A nanobody on an orotidine 5'-phosphate decarboxylase / HUMPS family protein

The target is an orotidine 5'-phosphate decarboxylase / HUMPS family protein from an uncultured Campylobacter species, and the chain used may be only one domain of it. The binder is a nanobody, numbered sequentially along the chain shown rather than by an antibody scheme.

Target sequence: MKLCVALDLGSKQQCLQLAERLADFSDKIWLKVGLRAYLRDGAGFIEELKKLGNFKIFLDLKLYDIPNTMADAAEEIAKLGVDMINV

Starting binder sequence: QVQLVESGGGLVRTGGSLRLSCAASGSTSSIILTKWYRQAPGLQREWIATINSEGEVKYASSVEGRFTGSRENEETVYLYLNNLEPEDTAVYYCEVILLRPAGFYWGQGTQVTVSS

Predicted complex (target, then binder):
């Protein structure tokens, strides 16, 4: 998969509008959700993106936490059903 | 910034064909998709086709098999309208989707009129 689109616009609604326009080619597109967007909009944002199409989702949180907390965070992130994470 | 100009519309009889073009200028290297829509008088704007940067095309079921999209280059796409019917009468618009900065830009539209 070659195209990765960063969802770094100023609001969830703007990001969803961008994703909606990309949906026709969702099977060829990765959507990147970074820490700022995730902190703002939460897991519900991921679920809304998944409903828009067959996007691959890269959750790029860049976690620099203590190892035990990172293990717990990874477990919760796994419940989101994303395709790749960065810790 | 991107500016778009649609062209190629006109009056054609039922069964006829037209080629529409969407020409972009400005920061065109960041265009990732170009989409075609149409709007008939009194109706909502209808999506018709999406063309990606590699020239692959997805179509609405209402036009699949009759309309063909193609990408000539980063700046220009075409929409070939074949076997036109009066219900295809509409203003046809293109929209480009950009990554950097993220944005959506529309053209002015080009009128297609299909007479019986």
């Amino acid at each position: 998969m070659k195209l990765c689109v960063a969802l770094d616009l100023g609001s969830k609604q703007q990001c969803l509008q961008l994703a909606e326009r990309l949906a026709d080619f969702s099977d060829k597109i990765w959507l990147k959700v970074g820490l700022r967007a995730y902190l703002r909009d939460g897991a519900g944002f991921i679920e809304e993106l998944k409903k828009l199409g067959n996007f691959k989702i890269f959750l790029d949180l860049k976690l620099y936490d203590i190892p035990n907390t990172m293990a717990d965070a990874a477990e919760e992130i796994a419940k989101l059903g994303v395709d790749m994470i960065n810790v | 910034q991107v500016q778009l100009v649609e062209s190629g519309g006109g009056l054609v009889r039922t069964g006829g064909s037209l080629r529409l073009s969407c020409a972009a200028s400005g920061s065109t290297s960041s265009i990732i998709l170009t989409k075609w829509y149409r709007q008939a008088p009194g109706l909502q704007r209808e999506w018709i086709a999406t063309i990606n940067s590699e020239g692959e095309v997805k179509y609405a079921s209402s036009v699949e098999g009759r309309f063909t999209g193609s990408r000539e280059n980063e700046e220009t796409v075409y929409l070939y309208l074949n076997n036109l019917e009066p219900e295809d009468t509409a203003v046809y618009y293109c929209e480009v989707i950009l990554l950097r900065p993220a944005g959506f830009y529309w053209g002015q539209g080009t009128q297609v009129t299909v007479s019986s």

The structures and outcomes here are all computed by a structure prediction model, not measured, and may not reflect real binding.

The binder sits where a strand, a helix and the loop after it meet on the target. The strand offers Leu3 and Val5, the helix offers Arg21 and Leu22, and the loop offers Asp24, Phe25 and Lys28. The patch therefore mixes greasy side chains with charges of both signs. In the starting model, the binder's CDR1 places Ile32 and Leu33 against the hydrophobic part, while Lys35 forms a salt bridge with Asp24. In CDR2, Thr50, Asn52, Glu56 and Lys58 gather around Phe25, and Glu56 also pairs with Lys28. In CDR3, Glu95, Ile97 and Phe104 all meet Arg21, and Leu99 reaches Val5. The framework residue Trp47 rests on Asp24. This starting binder is the first baseline; each design below is compared with the baseline of its moment.

Design 1. The replacement is Asn52→Leu, in CDR2. In the baseline, Asn52 lies against the target's Phe25. Upon Asn52→Leu, the complex with the target is predicted to form less readily, so the baseline keeps Asn52. The model does not settle on a position for the Leu side chain. A greasy residue might be expected to suit Phe25, so the contacts alone do not explain the result; perhaps this spot favors a polar side chain.

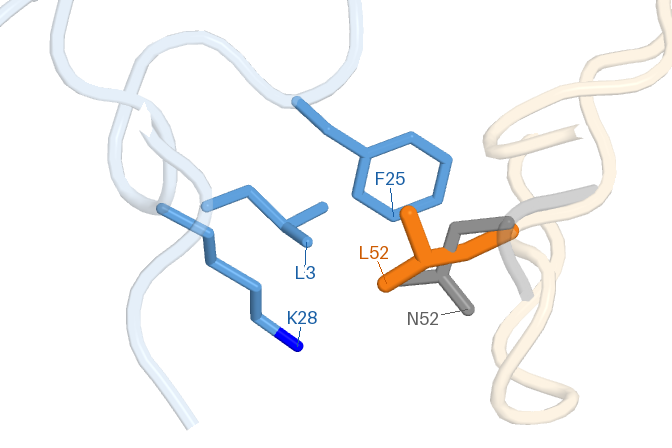
Close-up of Asn52→Leu, with the old side chain in gray, the new one in orange and the target's Leu3, Phe25 and Lys28 in blue. These views use one predicted model apiece and draw its polar contacts as dashes; some don't hold up in repeat predictions, and the text doesn't count them.

Design 2. Leu33→Gly falls in CDR1, where the Leu side chain rests on the target's Leu22 and Phe25. Against the running best, Leu33→Gly is predicted to leave the binder a much poorer binder, and the baseline is unchanged. Glycine has no side chain to offer those two residues, and its own placement is uncertain in the model. The likely reason is the loss of hydrophobic contact.

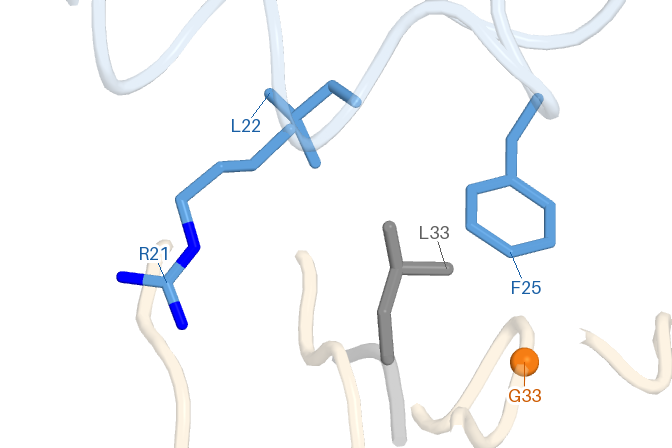
Close-up of Leu33→Gly, with the target's Arg21, Leu22 and Phe25.

Design 3. Here the replacement is Ile97→Tyr, in CDR3. Ile97 sits against the target's Arg21. In comparison to the running best, the binder carrying Ile97→Tyr shows a large predicted loss of affinity for the target, and Ile97 stays. The model gives no reliable placement for the Tyr ring. Tyr is much larger than Ile and carries a hydroxyl, so a plausible reading is that the space beside Arg21 does not accommodate it.

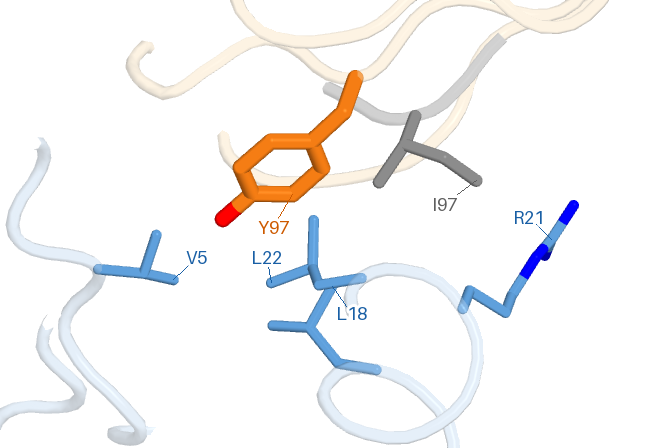
Close-up of Ile97→Tyr, with the target's Val5, Leu18, Arg21 and Leu22.

Design 4. Glu54→Asp shortens an acidic side chain in CDR2 while keeping its charge. Glu54 has no lasting contact with the target in the baseline. Upon Glu54→Asp, the complex with the target is predicted to form about as readily as before; the baseline keeps Glu54. Asp54 makes no lasting contact either, which fits a position that lies outside the working interface.

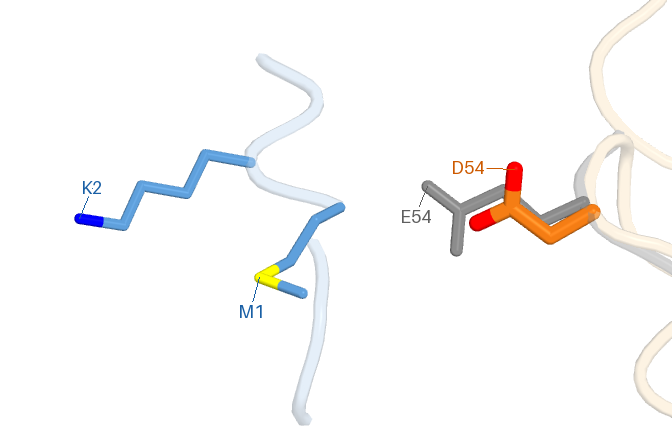
Close-up of Glu54→Asp, with the target's Met1 and Lys2.

Design 5. The replacement is Ile97→Trp, at the CDR3 position that meets the target's Arg21. Against the running best, Ile97→Trp is predicted to leave the binder a much poorer binder, and Ile97 is retained. Trp97 has no trustworthy position in the model. As with Tyr at this site, the side chain is far bulkier than Ile, and a lack of room is the simplest inference.

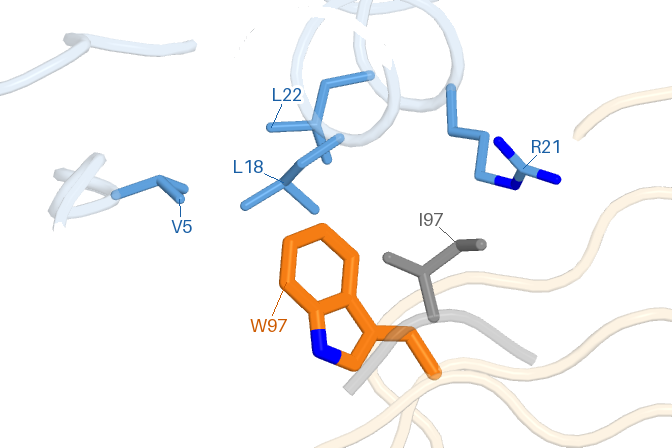
Close-up of Ile97→Trp, the variant laid onto the earlier design's pose, with the target's Val5, Leu18, Arg21 and Leu22.

Design 6. Phe104→Gln exchanges an aromatic ring near the end of CDR3 for a polar, uncharged side chain. In the baseline, Phe104 lies on the target's Arg21. In comparison to the running best, the binder carrying Phe104→Gln shows a predicted loss of affinity for the target, so Phe104 remains. Gln104 keeps only a marginal contact with Arg21. Elsewhere, the binder's Lys58 gains a salt bridge with the target's Asp27, but this evidently does not compensate in the prediction. The lost aromatic surface is a likely cause.

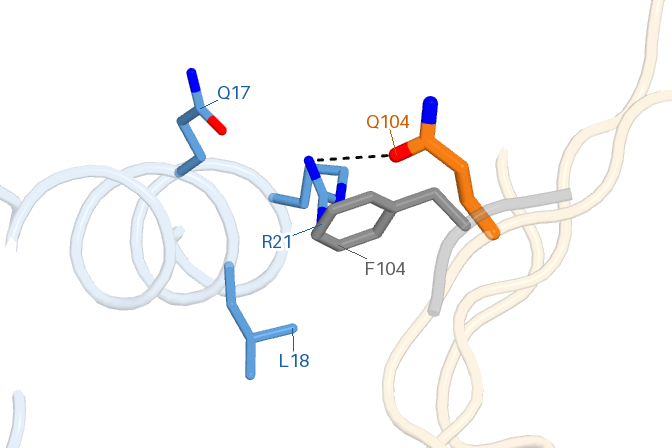
Close-up of Phe104→Gln, with the target's Gln17, Leu18 and Arg21.

Design 7. Glu95→Tyr replaces an acidic residue in CDR3. Glu95 both touches the target's Arg21 and forms a salt bridge with it. Upon Glu95→Tyr, the complex with the target is predicted to form far less readily, and the baseline keeps Glu95. The Tyr side chain is not placed with confidence. Tyr has no negative charge to pair with Arg21, so the missing salt bridge is the probable reason.

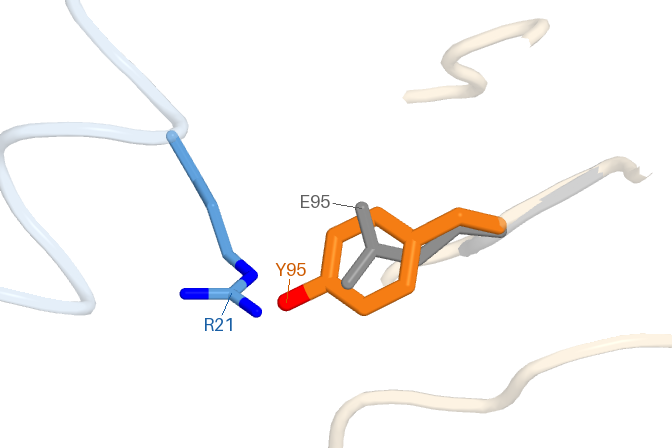
Close-up of Glu95→Tyr, the variant laid onto the earlier design's pose, with the target's Arg21.

Design 8. The replacement is Phe104→Trp, one aromatic residue for a larger one in CDR3. Phe104 touches only Arg21 of the target. Against the running best, Phe104→Trp is predicted to leave the binder a better binder, and Trp104 is carried forward into the new baseline. Trp104 still meets Arg21 and now also reaches the target's Leu9, Gln17 and Leu18. The larger aromatic surface, covering more of the target, probably accounts for the gain.

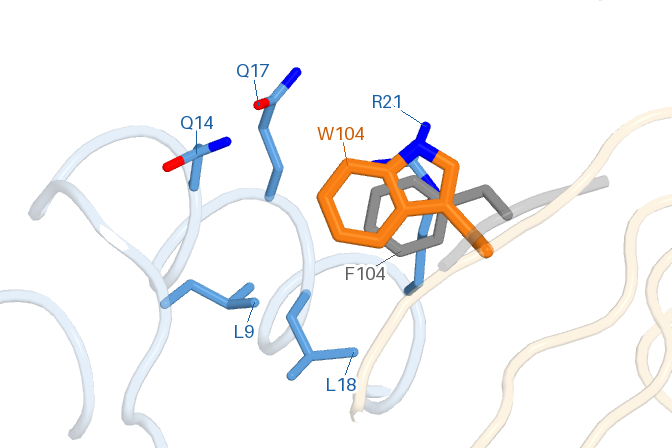
Close-up of Phe104→Trp, with the target's Leu9, Gln14, Gln17, Leu18 and Arg21.

Design 9. Asn52→Leu is made again, now in the presence of Trp104. Asn52 still lies against the target's Phe25. In comparison to the running best, the binder carrying Asn52→Leu shows a large predicted loss of affinity for the target, and Asn52 stays. This time Leu52 is placed, and it touches Phe25 just as Asn does. The listed contact is preserved, so it cannot explain the loss; a preference for polarity at this position remains only a possibility.

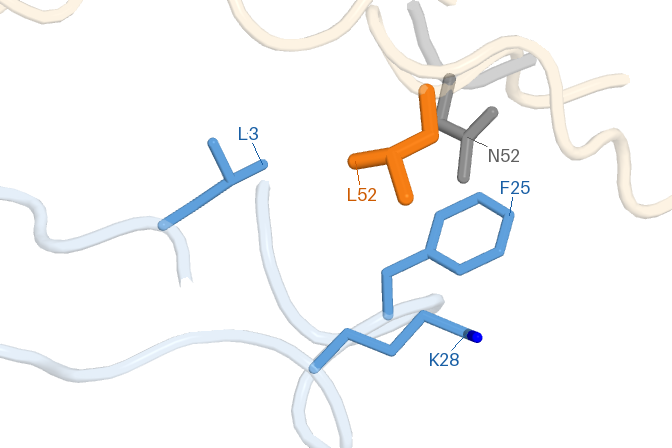
Close-up of Asn52→Leu in the Trp104 background, with the target's Leu3, Phe25 and Lys28.

Design 10. Ile97→Asp puts a small acidic residue where the CDR3 Ile meets the target's Arg21. Upon Ile97→Asp, the complex with the target is predicted to form far less readily, and the baseline is unchanged. Asp97 has no dependable position in the model. Its charge is opposite to that of Arg21, yet this brings no predicted benefit. The inference is that the position needs a hydrophobic side chain more than another acid.

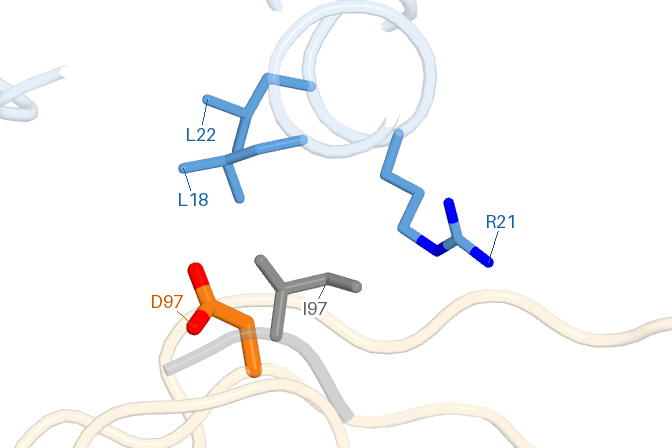
Close-up of Ile97→Asp, the variant laid onto the earlier design's pose, with the target's Leu18, Arg21 and Leu22.

Design 11. The replacement is Thr50→Arg, in CDR2. Thr50 hydrogen-bonds to the target's Asp24 and also rests on Asp24 and Phe25. Against the running best, Thr50→Arg is predicted to leave the binder a much poorer binder, so Thr50 stays. The model cannot place Arg50 confidently. A positive charge near Asp24 sounds attractive, but Arg is much larger than Thr, and its bulk may be hard to fit here.

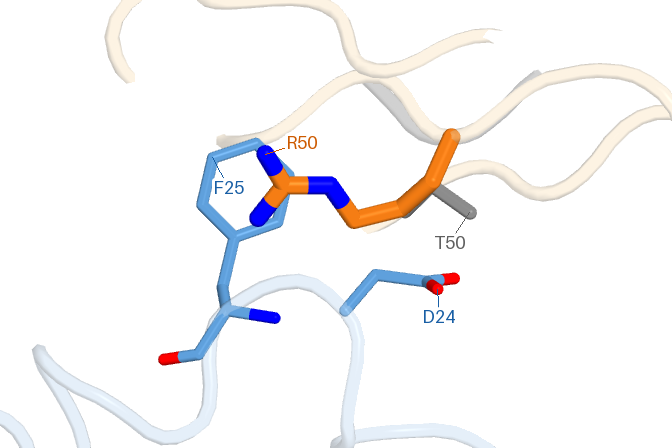
Close-up of Thr50→Arg, the variant laid onto the earlier design's pose, with the target's Asp24 and Phe25.

Design 12. Ile97→Val is a mild change, removing a single methylene from the CDR3 side chain that touches the target's Arg21. In comparison to the running best, the binder carrying Ile97→Val shows a large predicted loss of affinity for the target, and Ile97 is kept. Val97 is not confidently placed. Val is as greasy as the site seems to want but slightly smaller, which suggests that the size of Ile matters as well as its character.

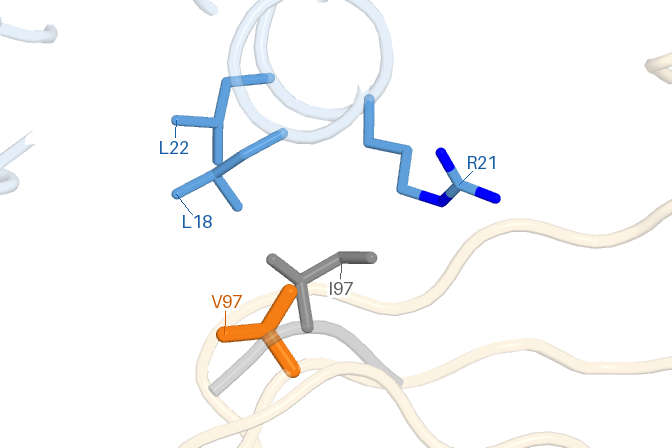
Close-up of Ile97→Val, the variant laid onto the earlier design's pose, with the target's Leu18, Arg21 and Leu22.

Design 13. Asn52→Phe offers an aromatic ring to the target's Phe25, the residue that Asn52 touches from CDR2. Upon Asn52→Phe, the complex with the target is predicted to form far less readily, and the baseline keeps Asn52. The position of Phe52 is uncertain in the model. Phe is both larger and less polar than Asn, and either difference could be responsible; the contacts do not separate them.

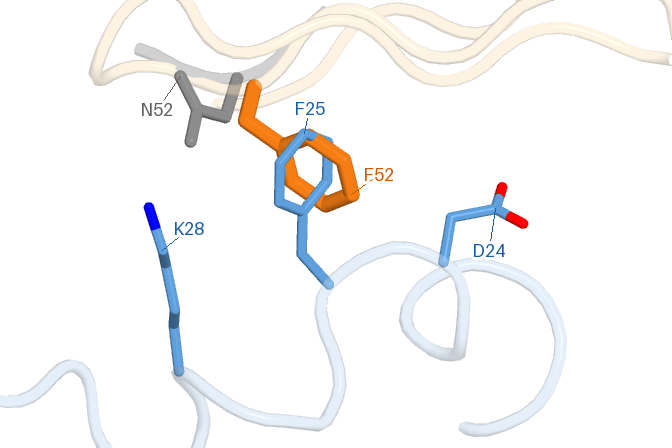
Close-up of Asn52→Phe, the variant laid onto the earlier design's pose, with the target's Asp24, Phe25 and Lys28.

Design 14. Leu99→Ala trims a hydrophobic side chain in CDR3 that rests on the target's Val5. Against the running best, Leu99→Ala is predicted to leave the binder a better binder, and Ala99 joins Trp104 in the new baseline. Ala99 itself has no lasting contact with the target. The gains lie elsewhere: the binder's Ile32 touches Leu22, and its Ala102 touches Leu9. A smaller residue at 99 may let its neighbors settle better, though this is an inference.

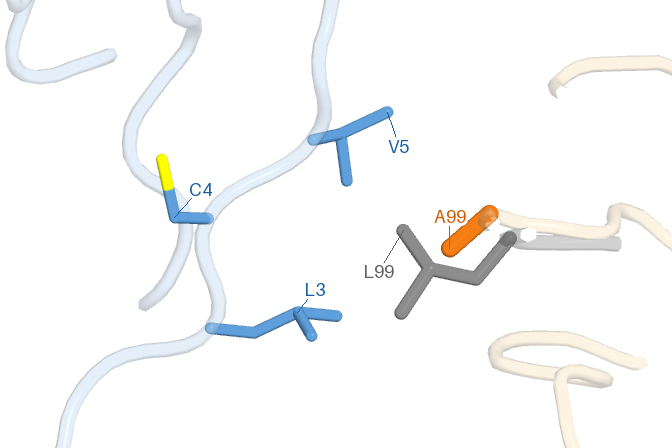
Close-up of Leu99→Ala, with the target's Leu3, Cys4 and Val5.

Design 15. The replacement is Ile32→Phe, in CDR1. In the baseline, Ile32 lies against the target's Leu3 and Leu22. In comparison to the running best, the binder carrying Ile32→Phe shows a large predicted loss of affinity for the target, and Ile32 stays. The Phe ring has no settled position. It is hydrophobic like Ile but larger, so its size is the likelier problem.

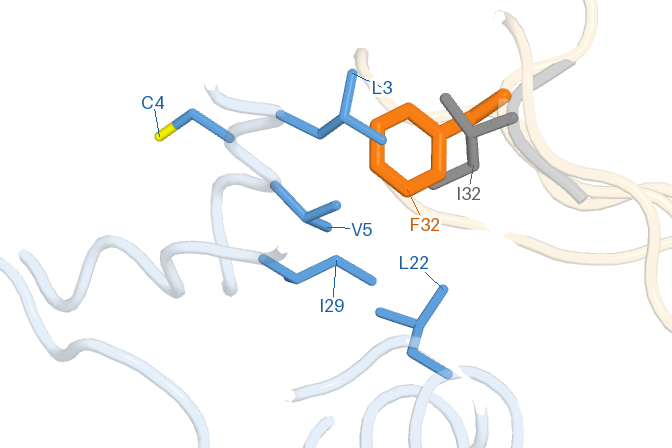
Close-up of Ile32→Phe, with the target's Leu3, Cys4, Val5, Leu22 and Ile29.

Design 16. Ile32→Lys brings a positive charge to the same CDR1 position, facing the target's Leu3 and Leu22. Upon Ile32→Lys, the complex with the target is predicted to form far less readily, and the baseline is unchanged. The model gives Lys32 no firm placement. A charged side chain is poorly matched to two leucines, which offer it no partner.

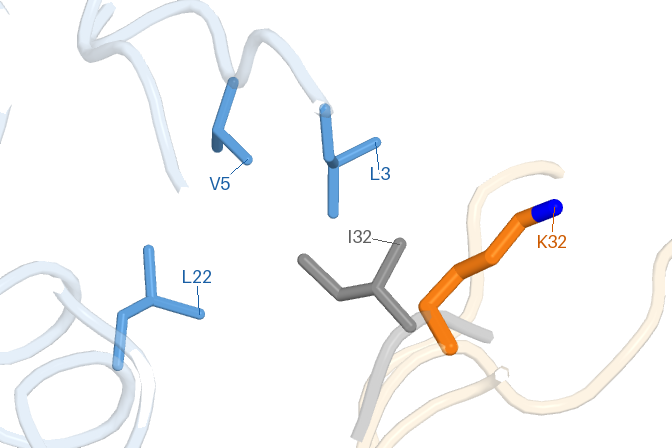
Close-up of Ile32→Lys, the variant laid onto the earlier design's pose, with the target's Leu3, Val5 and Leu22.

Design 17. Thr50→Val swaps a hydroxyl for a methyl group at nearly constant size. Thr50 hydrogen-bonds to the target's Asp24 and rests on Asp24 and Phe25. Against the running best, Thr50→Val is predicted to leave the binder a poorer binder, so Thr50 is retained. Val50 still touches both target residues, but it cannot make the hydrogen bond, and the binder's Lys35 also loses its salt bridge with Asp24. The loss of polar pairing around Asp24 is the probable reason.

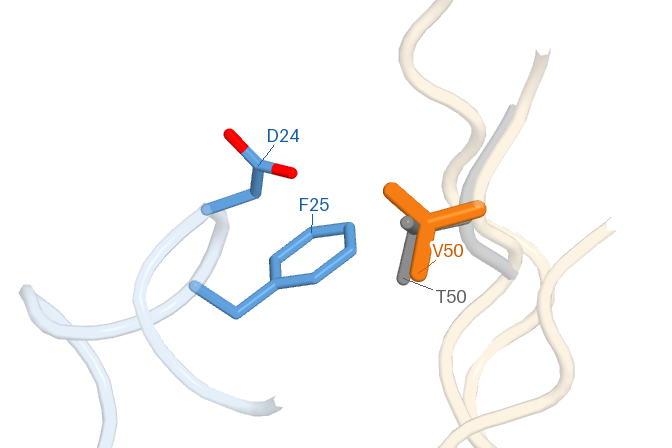
Close-up of Thr50→Val, with the target's Asp24 and Phe25.

Design 18. Trp104→Phe restores the original CDR3 residue while Ala99 stays in place. Trp104 touches the target's Leu9, Gln17, Leu18 and Arg21. In comparison to the running best, the binder carrying Trp104→Phe shows a predicted loss of affinity for the target, and Trp104 is kept. Phe104 holds on to Leu18 and Arg21 but not to Leu9 or Gln17, and the binder's Ala102 also loses Leu9. The smaller ring probably covers too little of the target.

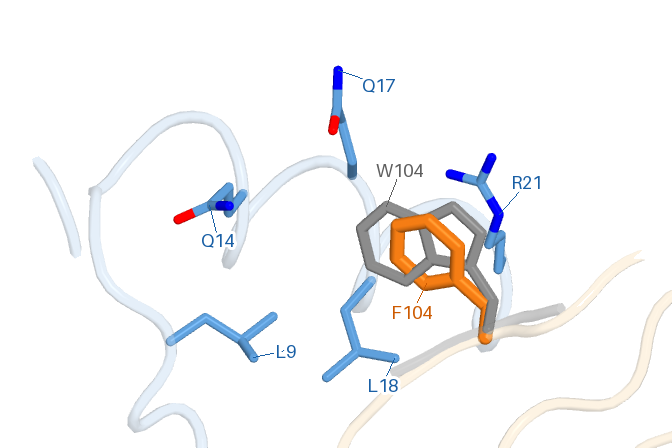
Close-up of Trp104→Phe, with the target's Leu9, Gln14, Gln17, Leu18 and Arg21.

The best design overall carries two replacements, Phe104→Trp and Leu99→Ala, and is predicted to be a far better binder than the starting one. Its modelled interface is only moderately confident.

Final binder sequence: QVQLVESGGGLVRTGGSLRLSCAASGSTSSIILTKWYRQAPGLQREWIATINSEGEVKYASSVEGRFTGSRENEETVYLYLNNLEPEDTAVYYCEVILARPAGWYWGQGTQVTVSS

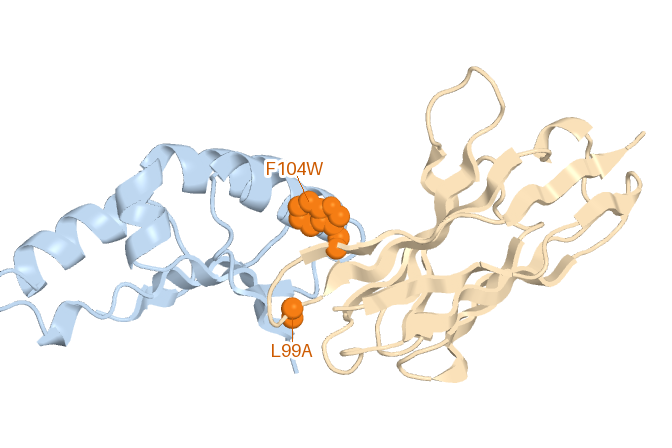
The whole final complex, with the target in pale blue, the binder in pale orange and the side chains that differ from the start as orange spheres.

What this target wants, as far as the predictions go, is a binder that matches its greasy and charged parts separately. Around Arg21, they favor an acid at position 95 to pair with the charge, and Ile at 97, where larger, smaller and acidic side chains all do much worse. At 104 they favor a broad aromatic: Trp does better than Phe in both backgrounds, and Gln does worse than Phe, which fits a need to cover Leu9, Gln17 and Leu18 as well as Arg21.

On the hydrophobic side, the predictions favor Ile at 32, against Leu3 and Leu22, with neither a larger ring nor a charge. They also favor keeping a side chain at 33 for Leu22 and Phe25, though only glycine is tried there. Near Asp24, they favor a small residue with a hydroxyl at 50; Val keeps the packing but not the hydrogen bond, and Arg fares much worse.

At 52, Asn is favored over Leu and Phe, for reasons the contacts leave open. At 99, less is more: Ala outperforms Leu without touching the target. Position 54 appears neutral to a conservative change. Lys35, Trp47, Glu56 and Lys58 also contact the target in the final model, Lys35 and Lys58 through salt bridges to Asp24 and Asp27, and Glu56 through one to Lys28. They are never varied, so their importance is inferred from contacts alone. What the predictions advise against is adding bulk at 32, 50 or 97, or assuming that a greasy residue beside Phe25 must help.